The surface this binder covered lay mostly along two helical stretches of its target, a carbohydrate-binding family V/XII protein from Burkholderiales. Both offered small alanines between larger aromatic and methionine side chains, with charged residues around the edges. The binder was a four-helix minibinder of 67 residues. All structures here were predicted, and every verdict on binding was computed from them, not measured.

Target sequence: MGRFFDKPERMDRAWREADRAAKSYADEHKGAPDPADRASLGIVHTGAVAFTQAMANEIALRTLELTDALEKRIEELETKPFAYDGPHEVGKTYAKGNFVTHDGSLWHCNYKTASRPGDGPAWTLAVKRGRDAR

Starting binder: SKLVKFVDKEVEKMTPGENIAFLQFALRQLVEYGKEDEAIKVAEEQLKTGPKEVRPVLESILDALNQ

In silico complex, binder last:
Amino acid sequence: MGRFFDKPERMDRAWREADRAAKSYADEHKGAPDPADRASLGIVHTGAVAFTQAMANEIALRTLELTDALEKRIEELETKPFAYDGPHEVGKTYAKGNFVTHDGSLWHCNYKTASRPGDGPAWTLAVKRGRDAR
Amino acid sequence: SKLVKFVDKEVEKMTPGENIAFLQFALRQLVEYGKEDEAIKVAEEQLKTGPKEVRPVLESILDALNQ
């Protein structure tokens, strides 16, 4: 019967068994010889607070490591070497390494820009249109 | 792991009943925050080093985690 329960239900049952065991043991051992030095609630509470802090620190450090690694991967992916992005579109921002066709010629984007090929230094003519071959 | 050693150190101060209550809290926190592998490591270490009173509780939690 219990072996066919879903994992969440088995976990809930295990937590309830642990709670009952802790309560039963505490009830049997009330009135230890020096309750002030052995106050079970104080010791467990202090341990729980300290554990929560230790766990939170571990999670925060791991999250920062993962976030930093992901940011580096995103930067690498966003720095595309030599990708053709089709004909130039007015208003579109292009990145270093993008290629576009404009006026029959192929242009290379030297740095992030929304300027048009030929309007400034952001674009380098890569392949000249065939008109000159006339 | 650091959390395995942290738990070992904290339970040294505790009676078996306090140990049961603390371990249940710690293991539940680990599971709720998605650190089931760490929870298994903590429970397995405490099966080796902890008082006999925690064993049925730890075994039940481990059985549920490994299914």

The first mutant combined E18L and R28F in the binder's second helix. E18 had hydrogen-bonded to target S40 and rested against V44, while R28 lay on target W15. The variant's predicted affinity sank far below that of the starting design, which remained the running best. It could not be placed reliably on the target, so there were no new contacts to read, and neither swap could be blamed alone.

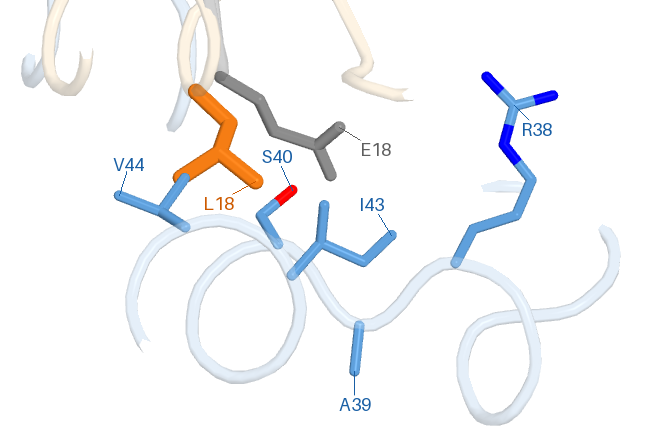
E18L overlaid on the earlier pose near target R38, A39, S40, I43 and V44, with the old side chain gray, the new one orange and target residues blue. Throughout, dashed lines are the polar contacts of just the one model drawn; some don't hold up in repeat predictions, and the text doesn't count them.

V57L lengthened a side chain in the fourth helix that touched target A18. This variant was predicted to bind about as well as the running best. Leucine met the same alanine, so its extra carbon apparently found nothing more to cover, and valine stayed.

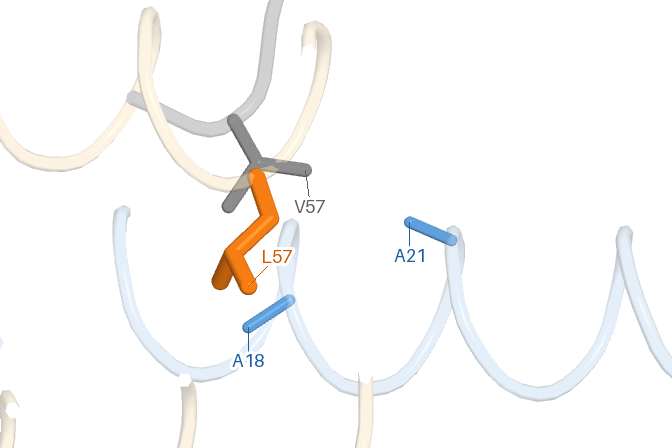
V57L beside target A18 and A21.

K35M replaced a lysine that leaned on target I59 from the loop after the binder's second helix. The computed result was an improvement, and this became the running best. Methionine reached target M55 and E58 as well as I59. Elsewhere, binder E38 gained a salt bridge to target R62 while nearing the like-charged E58, and binder K2 lost its contact with target E58. The wider nonpolar contact may have helped, as may the removal of a positive charge near the target's arginine.

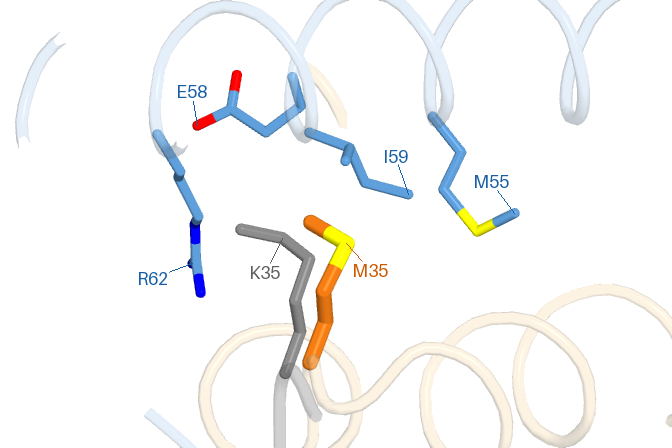
K35M among target M55, E58, I59 and R62.

On that background, D37S removed a third-helix carboxylate that formed a salt bridge with target R62. Predicted affinity stayed level with the running best. Serine made no lasting target contact, while binder A64 touched target R10 and binder E38 no longer sat close to target E58. The bridge seemed dispensable, perhaps because E38 also paired with that arginine. The swap was not kept.

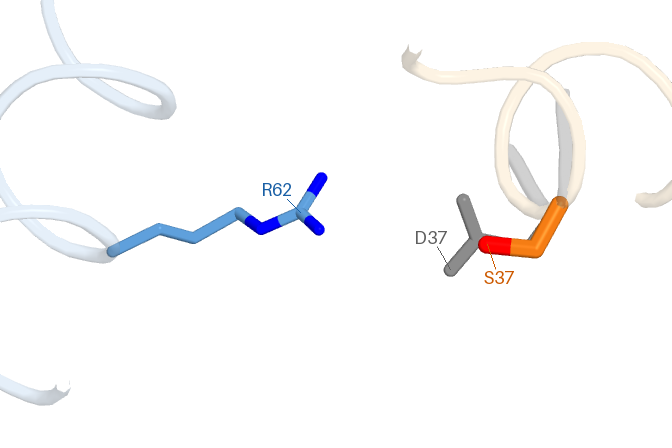
D37S beside target R62.

L30R put a charged side chain in the second helix, where leucine had nestled against target F51 and M55. The prediction here was far weaker binding than for the running best. No dependable bound arrangement emerged, but a plausible reason was the cost of burying a charge against two nonpolar residues.

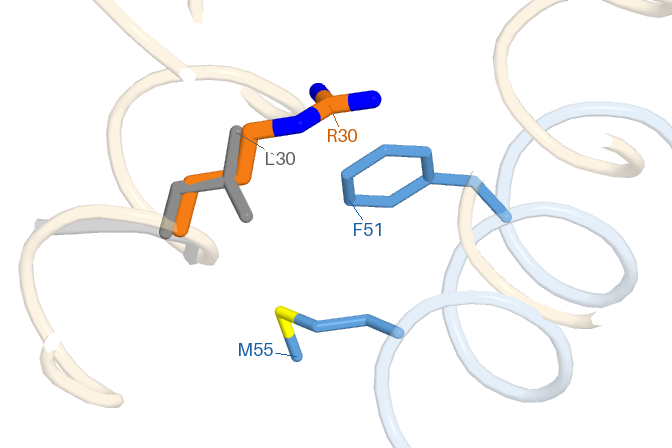
L30R overlaid on the earlier pose, with target F51 and M55.

Near the end of the same helix, Y33Q replaced a ring that touched target F5, M55 and I59. In modelled binding, this amounted to no real change. Glutamine still met target M55 and I59 but not F5, and binder M35 lost touch with target M55. An aromatic ring seemed unnecessary at this spot, though tyrosine was retained.

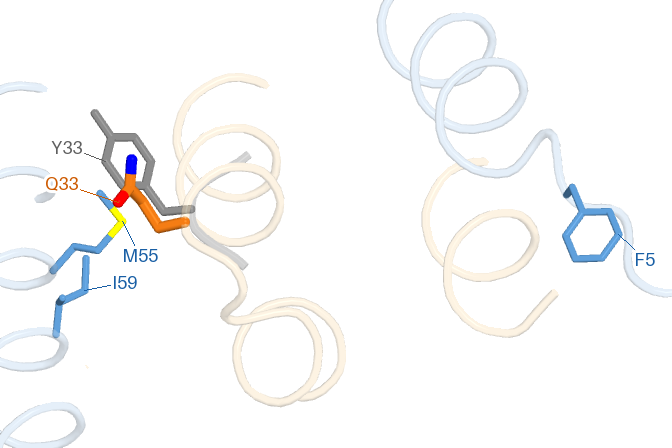
Y33Q with target F5, M55 and I59.

D37E lengthened the binder aspartate that paired with target R62, preserving its charge. The variant's expected affinity held about even with the running best. Glutamate formed no persistent target contact, which supported the inference from serine that this salt bridge contributed little. Aspartate stayed.

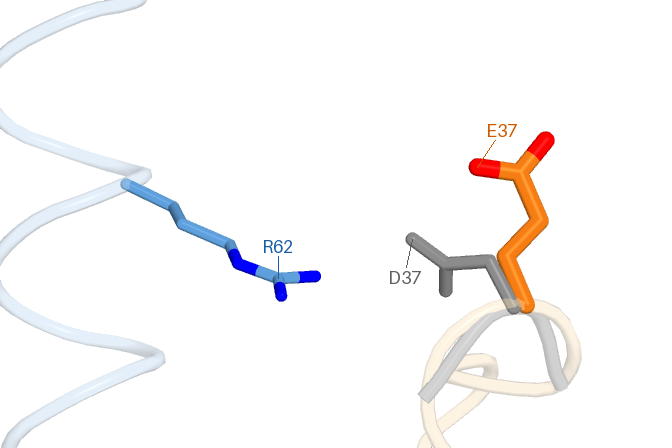
D37E beside target R62.

L30I exchanged the leucine lying against target F51 and M55 for its isomer. This mutant was predicted to bind far worse than the running best, and its position on the target was uncertain. Since isoleucine is uncharged, charge alone could not explain both results at this position. Leucine's shape probably mattered: isoleucine branches closer to the backbone, fills space differently and is somewhat less comfortable in a helix.

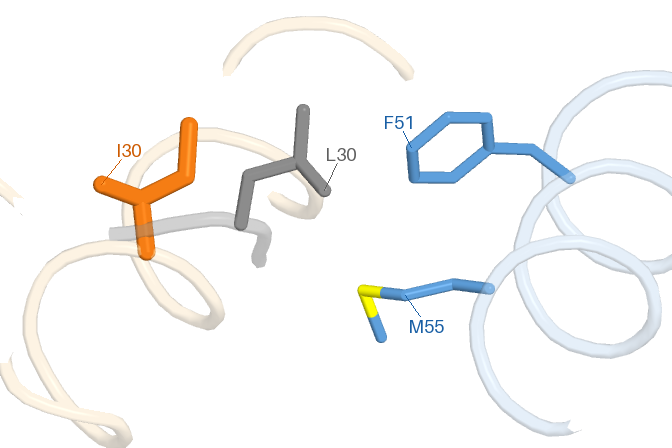
L30I overlaid on the earlier pose, with target F51 and M55.

G17F added a large ring early in the second helix, where glycine had only grazed target Y25. The calculation put it on a par with the running best. Phenylalanine contacted target Y25, A26 and S40, and binder I20 also reached Y25. The contacts did not explain why that extra coverage brought no gain, and glycine was retained.

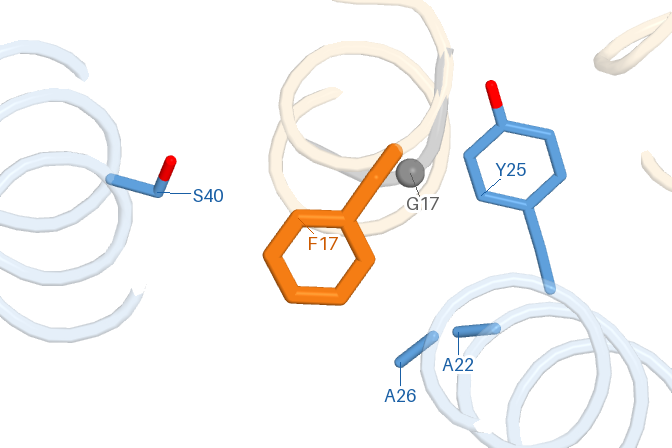
G17F among target A22, Y25, A26 and S40.

M35D put a short acid in place of the loop methionine that covered target M55, E58 and I59. Predicted affinity remained about that of the running best. Aspartate traded the packing for a salt bridge to target R62, and the close approach of binder E38 to target E58 disappeared. With a neutral and an acidic residue serving similarly, the earlier gain may have owed much to losing lysine's positive charge. Methionine was carried on.

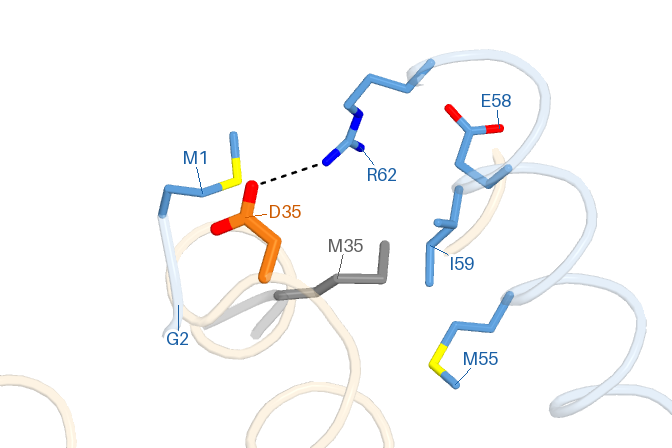
M35D with target M1, G2, M55, E58, I59 and R62.

F22L shrank a second-helix residue whose ring lay over target G47 and A48 and against F51. Binding, as modelled, was far poorer than for the running best, and no trustworthy placement was found. Glycine and alanine leave a shallow patch on a helix, which a broad, flat ring probably covered in a way leucine could not.

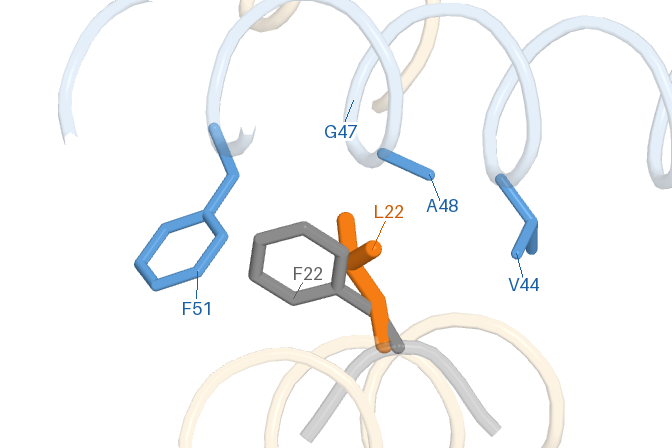
F22L overlaid on the earlier pose, with target V44, G47, A48 and F51.

In the fourth helix, S60P replaced a serine that hydrogen-bonded to target E17. The prediction was a step up, making this the new running best. Proline sat against target A14 and E17. Binder V57 gained target A21 and A22, and binder I20 gained target Y25. Meanwhile, binder P16 and Q24 lost target Y25 and A18 respectively, and binder E38 was no longer close to target E58. Proline usually disturbs a helix, but here it may have let this one settle more snugly against the target's alanines.

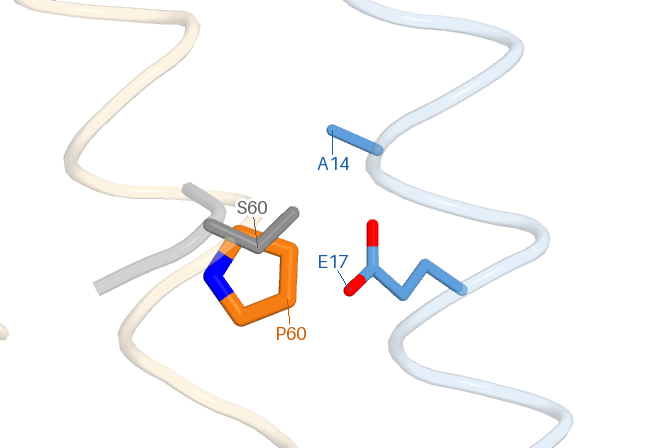
S60P beside target A14 and E17.

The next mutant paired K13V with E38D. K13, at the end of the first helix, had only brushed target I43, and E38, in the third, had a salt bridge to target R62. Predicted affinity rose above the running best, and both swaps were carried forward. Valine made fuller contact with I43, and aspartate preserved the bridge. Binder L3 lost target M55, and binder E18 lost target S40, hydrogen bond included. Better nonpolar packing or a shorter, less flexible acid could have been responsible, but neither swap was tried alone.

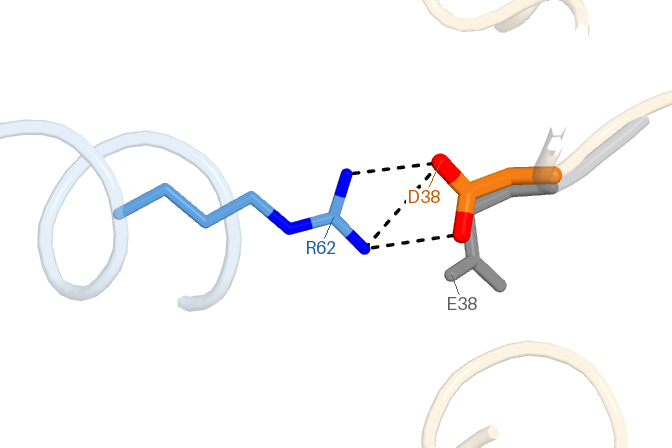
E38D beside target R62.

E18R then came together with V57L. By now binder E18 rested on target P33, I43 and V44, and binder V57 on target A18, A21 and A22. The computed outcome was a regression from the running best. Arginine merely skimmed P33, and leucine held only A18. Binder V13 lost target I43, binder P60 lost target A14, and binder E36 switched its salt bridge from target K7 to R10. V57L had been neutral alone, so suspicion fell on the charge reversal, although the valine had since gained contacts and might have become harder to replace. Both swaps were dropped.

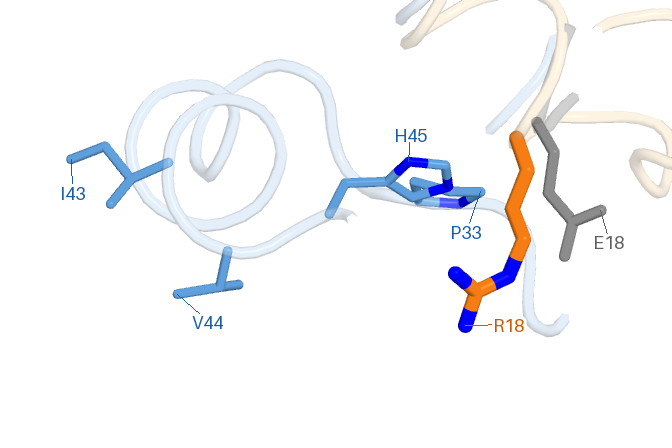
E18R with target P33, I43, V44 and H45.

G17L placed an aliphatic side chain where glycine made glancing contact with target Y25, A32 and P33. This variant was expected to bind much like the running best. Leucine lay against target Y25 and A26, and binder P16 regained Y25, but binder E18 lost target P33. As with phenylalanine, there seemed to be room for bulk without any reward for it, so glycine stayed.

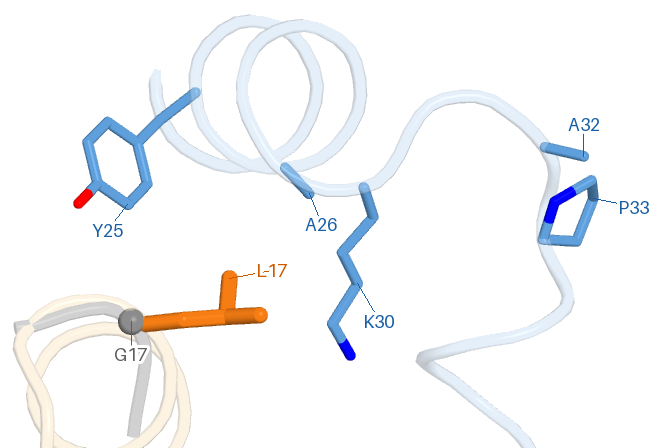
G17L among target Y25, A26, K30, A32 and P33.

L65I altered the branching of a fourth-helix residue that touched target M11. Modelled binding showed essentially no change, and the swap was not kept. Isoleucine still met M11, while binder V57 lost target A18. This contact near the binder's end was apparently much less particular about shape than the one made by binder L30.

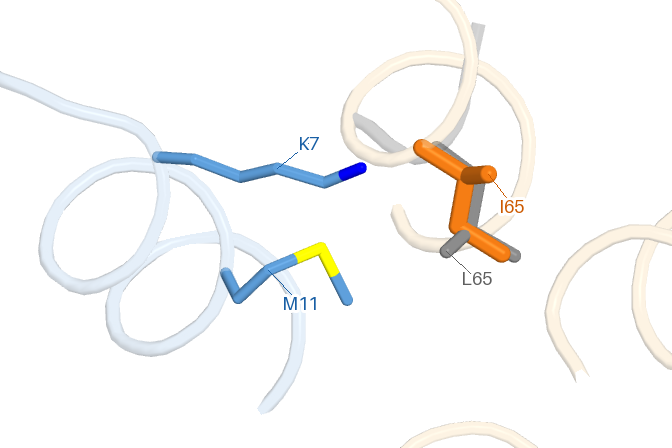
L65I beside target K7 and M11.

F6A removed a first-helix ring that covered target A50, F51 and A54. The variant's predicted affinity stayed level with the running best, which kept its phenylalanine. Alanine scarcely reached A54, and binder E10 picked up a contact with target G47. That may have compensated a little, but the contacts did not really explain why so large a side chain was expendable.

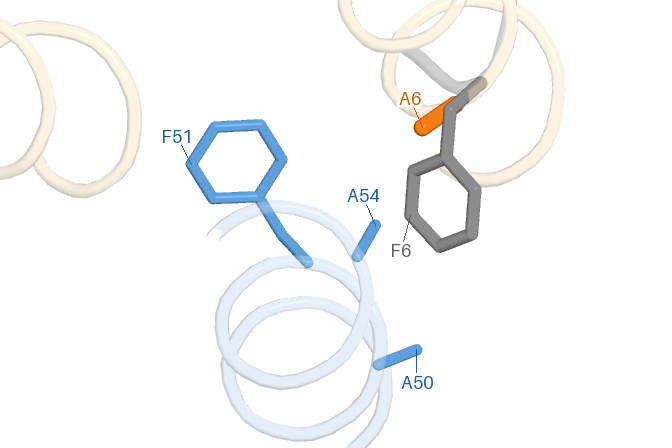
F6A with target A50, F51 and A54.

The best design overall carried K13V, K35M, E38D and S60P. It was predicted to bind far better than the start, and its interface was modelled with confidence.

Final binder: SKLVKFVDKEVEVMTPGENIAFLQFALRQLVEYGMEDDAIKVAEEQLKTGPKEVRPVLEPILDALNQ

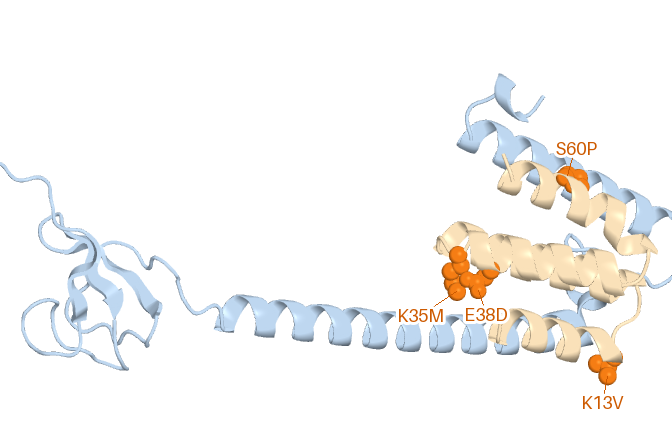
The whole final complex, with the target pale blue, the binder pale orange and side chains that differ from the start as orange spheres.

The predictions favored closely fitted nonpolar side chains around target F51, supplied by the binder's second helix: a phenylalanine at position 22 over target G47 and A48, and a leucine at 30 against target F51 and M55. Glutamate at binder 18 also looked worth keeping, though it was only ever changed alongside another residue. On the other target helix, binder L27, R28, V31 and I61 surrounded target W15, but their individual contributions were not isolated.

Around that core, the predictions favored proline at binder 60 against target A14 and E17, methionine or aspartate over lysine at binder 35 near target R62, and the combination of valine at binder 13 on target I43 with aspartate at binder 38 on target R62. Binder positions 6, 17, 33, 37 and 65 tolerated the swaps tried without benefiting. What the predictions argued against was a positive charge at 35, probably one at 18 too, and above all any loss of fit at 22 or 30, where even a conservative hydrophobic swap carried a large cost in predicted binding.